Target, a DUF1643 domain-containing protein from Lactobacillales: MNTERSTIVVEMLLNEEKTERYLYKRIWSKAKAPKLACVMTIHPGSTDPNSMDLTTMLIANAINEMGYDGFLGVNLTSKLQQKRKISASDFSEENDSAILEAFNDENVEKIIVAVGSSIKTNKEANTQLKNIIAQLSEERQKMVEVLVGLDGPVHPLTPIARGVGGWRFAKLKV

Starting minibinder, 72 residues: QFGFESLGLSDAEWERIFDEAYEQGVSPDDVYTGKPSAATRERLLEKLLRNTKDPERRRTIEKALREVRAQQ

The site combines target helices bearing Leu54, Thr55, Ser117, Ser118, Thr121, Pro159, Ile160 and Arg162 with loops bearing Ile42, His43, Lys85, His155, Leu157 and Thr158. The binder meets it through Asp11, Trp14, Glu15, Phe18, Asp19, Tyr22 and Glu23 on helix 1, Pro28, Asp29 and Tyr32 on helix 2, and Glu5 in a loop. All structures here are predictions, and every outcome is computed from them rather than measured.

## Mutant 1: F18L/Y22R

F18L/Y22R, both on helix 1, is computed to be unfavorable relative to the start. Binder Phe18 lies against target His155 and Leu157, whereas the smaller leucine reaches only His155. Arg22 keeps the tyrosine's contacts with target Ile42 and His43 and adds a hydrogen bond to Ser118, but binder Asp19 and Glu23 lose hydrogen bonds to the target backbone. Either mutation could be responsible, and the start remains the working design.

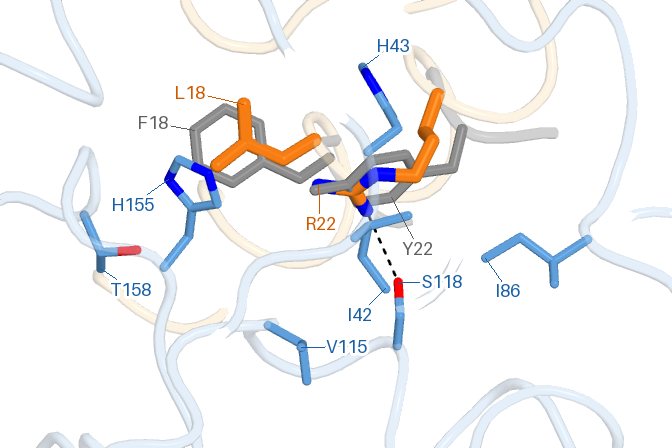
F18L/Y22R near target Ile42, His43, Ser118 and His155, with old side chains gray, new ones orange and target residues blue. The close-ups each come from a single predicted structure, whose polar contacts are dashed; the text counts only contacts that most of the models share.

## Mutant 2: E5D/E15K

E5D/E15K is computed to be strongly unfavorable. In the working design, Glu5 forms a salt bridge with target Arg162, while Glu15 hydrogen bonds to target Ser117 and Thr158 and to the backbone of Ser117 and His155. The mutant cannot be placed reliably on the target. Lysine's inability to accept hydrogen bonds is a plausible cause, though this pair does not isolate it.

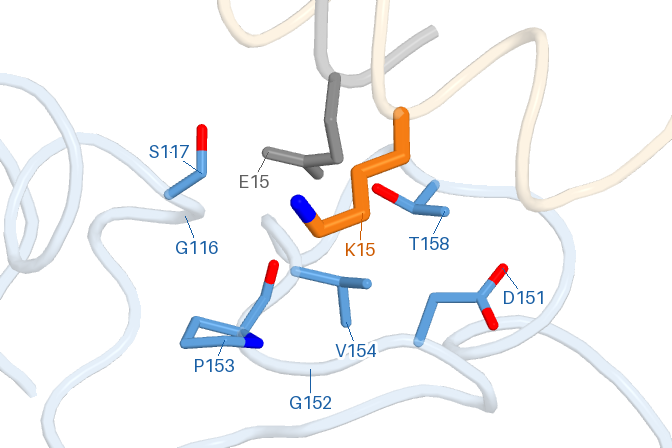
E15K beside target Gly116, Ser117, Val154 and Thr158.

## Mutant 3: D11S/E15K

For D11S/E15K, the computed effect is strongly unfavorable. Binder Asp11 normally rests on target Thr158 and Ile160 and hydrogen bonds to the Ile160 backbone. With both mutations, no dependable binding arrangement emerges. Suspicion falls on Lys15, which is shared with the previous mutant, although shortening position 11 may also cost something.

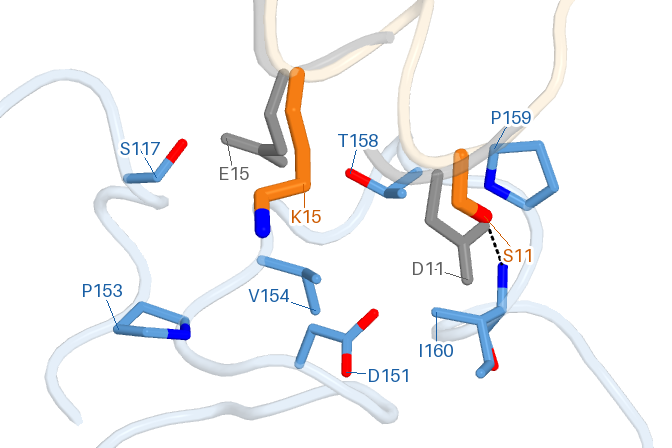
D11S/E15K with target Ser117, Val154, Thr158 and Ile160.

## Mutant 4: P28Y

P28Y, at the start of helix 2, is computed to be highly unfavorable. Binder Pro28 sits against target His155, but the tyrosine mutant's placement is too uncertain to assign contacts. Proline is compact and suits the first turn of a helix, so a large ring may crowd the site or unsettle the binder's local shape.

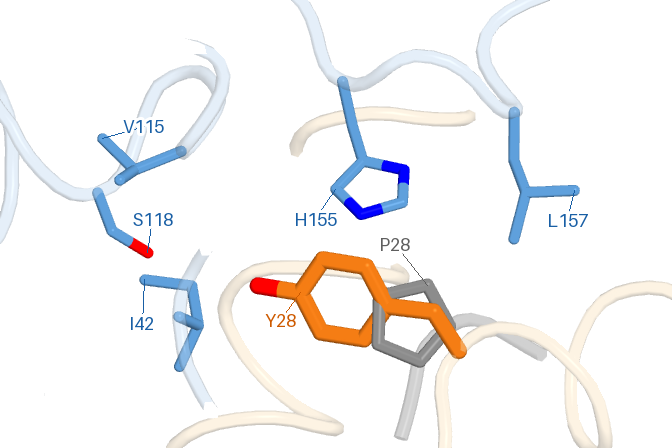
P28Y near target Ile42, His155 and Leu157.

## Mutant 5: D11F/W14L

The helix 1 pair D11F/W14L is computed to be unfavorable by a wide margin. It removes the carboxylate next to target Thr158 and Ile160, along with the indole that covers target Pro159, and leaves no trustworthy model of the complex. Aromatic rings stack well on proline, so the tryptophan may matter, but the two losses cannot be separated.

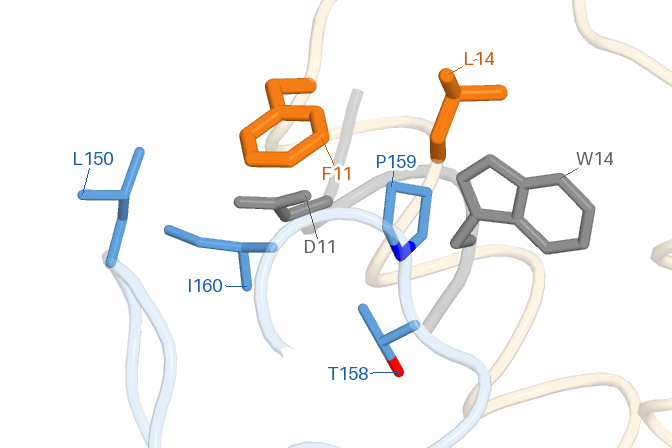
D11F/W14L beside target Thr158, Pro159 and Ile160.

## Mutant 6: F18I/L48M

F18I/L48M is computed to be unfavorable. Like leucine earlier, binder Ile18 keeps target His155 and loses Leu157. Position 48, on helix 3, has no persistent target contact with either side chain. The repeated loss suggests that phenylalanine's broad ring spans a surface the branched aliphatic residues cannot, although an effect of Met48 within the binder remains possible.

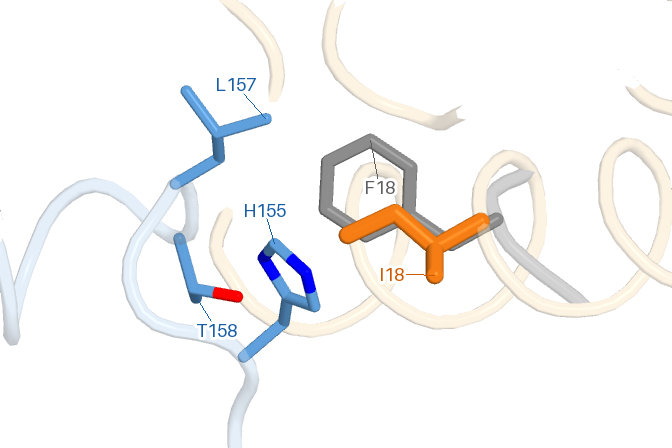
F18I with target His155, Leu157 and Thr158.

## Mutant 7: F18K/Y32I

Together, F18K/Y32I is computed to be strongly unfavorable. Binder Phe18 and Tyr32 both touch target Leu157, and Tyr32 also meets target Leu54 and Arg162. The mutant's position on the target is unresolved. Introducing a charge beside this leucine patch while removing two rings may strip away too much nonpolar packing.

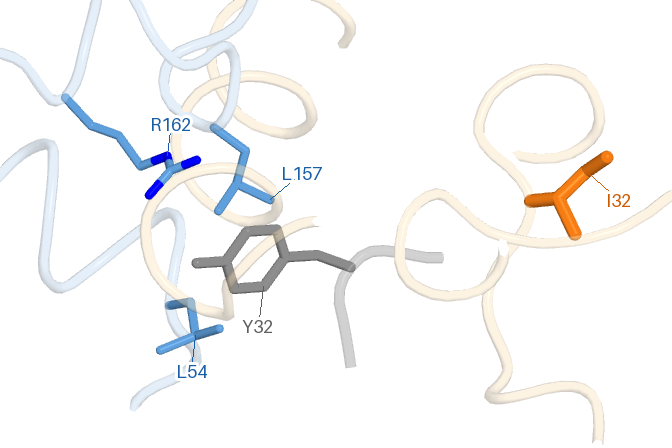
Y32I, overlaid on the earlier design's pose, near target Leu54, Leu157 and Arg162.

## Mutant 8: G3N/T33N

G3N/T33N is computed to be favorable and becomes the working design. Binder Gly3, in a loop, has no lasting target contact, and Thr33 on helix 2 only grazes target Leu54. Neither asparagine engages the target consistently. Elsewhere, binder Glu15 trades its hydrogen bond to target Thr158 for packing against Gly116 and Thr158, and binder Asp19 settles against target Thr121. These small shifts do not clearly explain the gain.

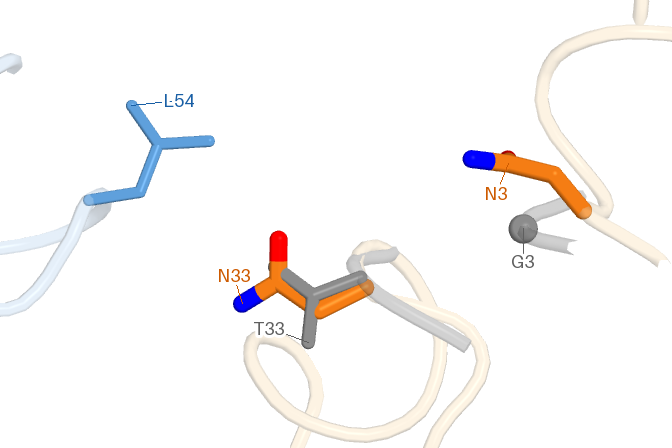
G3N/T33N, shown with target Leu54.

## Mutant 9: S27D/Y32F

Against the new working design, S27D/Y32F is computed to be unfavorable. Binder loop residue Ser27 has a backbone hydrogen bond with target Gln81, while Asp27 instead touches target His43. Phe32 retains the packing against target Leu54, Leu157 and Arg162 but, lacking a hydroxyl, loses the hydrogen bond to Arg162. Either lost bond could contribute.

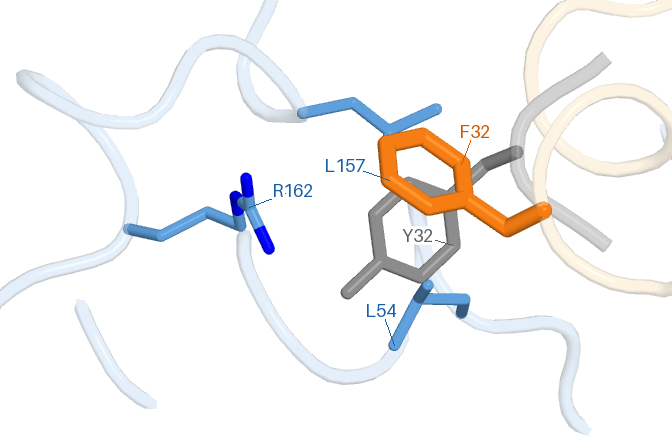
Y32F beside target Leu54, Leu157 and Arg162.

## Mutant 10: E23F

E23F, late in helix 1, is computed to be unfavorable. Binder Glu23 lies against target Lys85, and phenylalanine extends that contact to Arg84. Meanwhile, binder Asp19 loses its packing with target Thr121. The target loop at Arg84 and Lys85 is positively charged, so it probably suits an acid better than a neutral ring, even one that touches more of it.

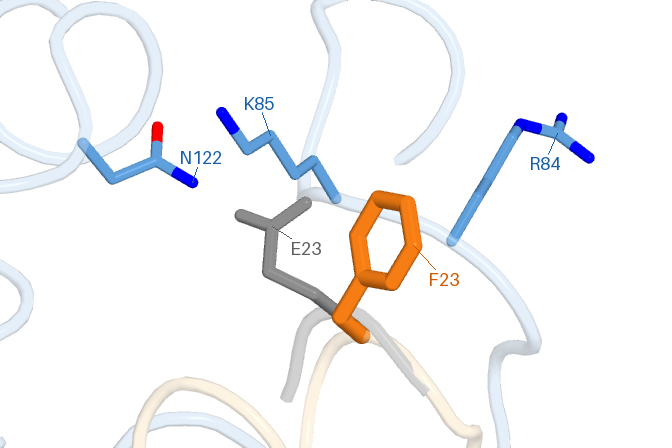
E23F near target Arg84, Lys85 and Asn122.

## Mutant 11: D19E

Lengthening a helix 1 acid with D19E is computed to be favorable, and the mutation is carried forward. Binder Asp19 hydrogen bonds to target Ser117, Ser118 and Thr121. Glu19 keeps only the Ser117 bond, while still resting against Ser117 and Thr121, and binder Arg16 gains a bond to that same serine. The extra methylene may allow a more relaxed fit, since the hydrogen bonds alone do not account for the improvement.

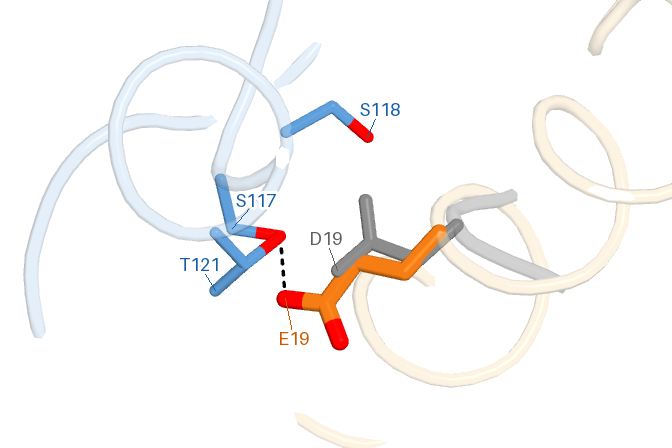
D19E with target Ser117, Ser118 and Thr121.

## Mutant 12: E19Q/E23M

E19Q/E23M is computed to be strongly unfavorable. Binder Gln19 hydrogen bonds to target Ser117 and Thr121, though it no longer packs against the serine. Met23 touches target Lys85 but cannot form the salt bridge that Glu23 makes in the working design. Binder Arg16 and Tyr22 also lose contacts with target Ser117 and Ser118, respectively. Removing two negative charges near a basic loop is a likely cause, consistent with E23F.

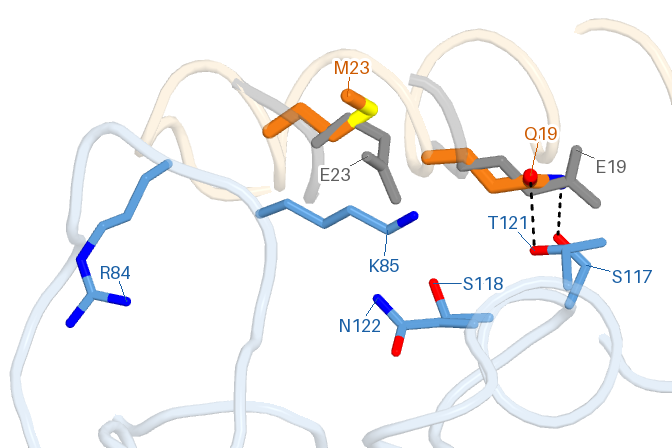
E19Q/E23M near target Arg84, Lys85, Ser117 and Thr121.

## Mutant 13: Y32V/T40E

Y32V/T40E is computed to be favorable, and both mutations join the working design. Binder Val32 keeps target Leu157 but gives up the tyrosine's contacts with Leu54 and Arg162. On helix 3, where Thr40 has no regular partner, Glu40 forms a salt bridge with target Lys83. The new charge pair may outweigh the lost packing, but neither mutation is tested alone.

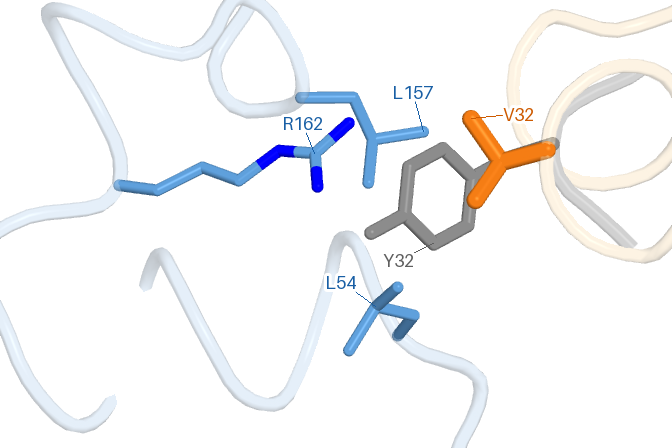
Y32V beside target Leu54, Leu157 and Arg162.

## Mutant 14: S27L/P28H

For S27L/P28H, the computed result is highly unfavorable. Binder Ser27 and Pro28 rest against target Gln81 and His155, respectively. In the mutant, Leu27 makes a backbone hydrogen bond with Gln81, and His28 leaves His155 and merely brushes Gln81. The binder shifts: its Glu15 picks up target Gly149 and Leu150, its Glu5 loses the bridge to Arg162, and its Asp11 loses Thr158 and the bond to the Ile160 backbone. As with P28Y, a bulky replacement for proline may be the problem.

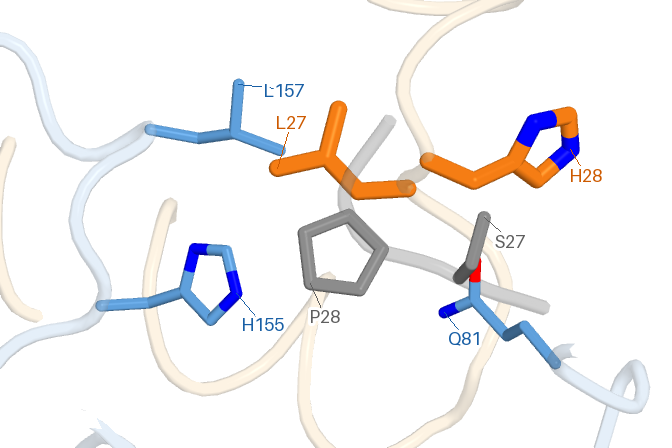
S27L/P28H with target Gln81, His155 and Leu157.

## Mutant 15: T60A

T60A, on helix 4, is computed to be unfavorable. Neither threonine nor alanine makes sustained contact with the target, so the interface offers no explanation. An indirect effect on the binder's fold is possible.

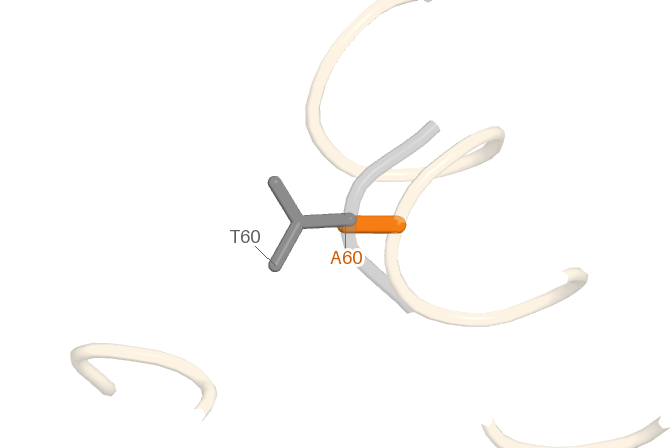
T60A, with no target residue close enough to draw.

## Mutant 16: E5D/P36M

E5D/P36M, both in loops, is computed to be roughly neutral and is not kept. Binder Asp5 preserves the salt bridge to target Arg162, and position 36 has no stable target contact before or after. The apparent tolerance of a shorter acid supports the inference that E15K drives the loss in mutant 2.

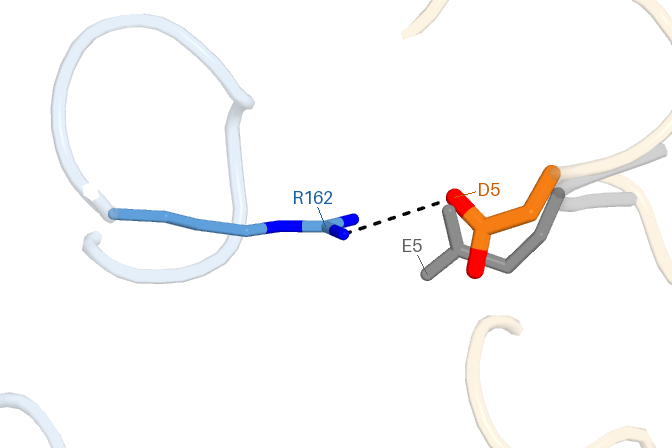
E5D beside target Arg162.

## Mutant 17: T52V

The computed effect of T52V is essentially neutral, leaving the working design unchanged. Valine swaps a hydroxyl for a methyl at a binder loop position where neither residue holds a contact with the target.

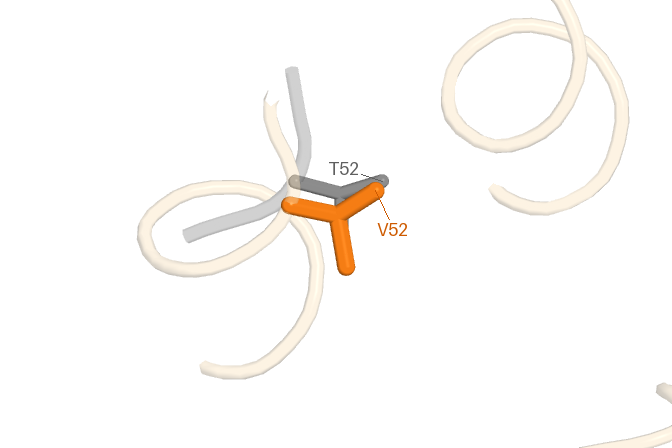
T52V, with no target residue near enough to show.

## Final design

The best design is mutant 13, which carries G3N/D19E/Y32V/T33N/T40E. It is computed to be far more favorable than the start, and its interface is predicted with confidence.

Final sequence: QFNFESLGLSDAEWERIFEEAYEQGVSPDDVVNGKPSAAERERLLEKLLRNTKDPERRRTIEKALREVRAQQ

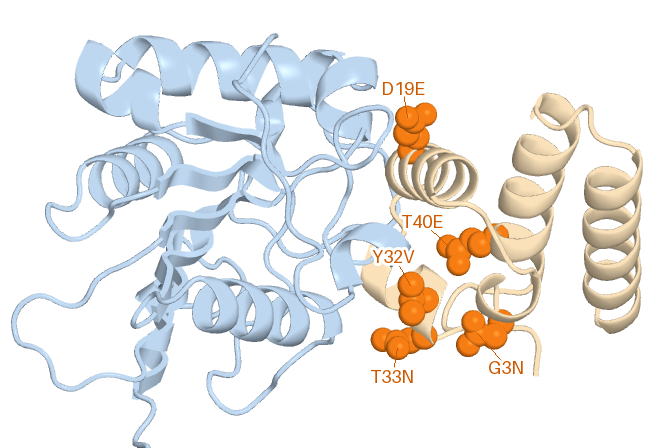
The whole final complex, with the target pale blue, the binder pale orange and the side chains that differ from the start as orange spheres.

## What the target wants

The predictions favor an acidic binder face around a small nonpolar center. Binder Glu15 hydrogen bonds to target Ser117, Thr158 and the His155 backbone, and glutamate is preferred to aspartate at position 19, beside target Ser117 and Thr121. Binder Glu23 and Glu40 pair with target Lys85 and Lys83, while either acid at position 5 appears to serve for target Arg162. Binder Asp11 and Asp29 hydrogen bond to the target backbone, although Asp29 is never varied.

For packing, the models favor keeping binder Phe18 across target His155 and Leu157, compact Pro28 against His155, Trp14 on target Pro159, and Tyr22 on target Ile42 and His43. Of these, only Pro28 is tested alone. Valine is acceptable at binder position 32, at least alongside Glu40. The binder's Asn3 and Asn33, as a pair, and its Thr60 are also favored, for reasons the contacts do not reveal.

The predictions argue against lysine at binder position 15, smaller or charged residues at 18, bulky rings at 28, and removing the negative charge at 23, alone or together with that at 19.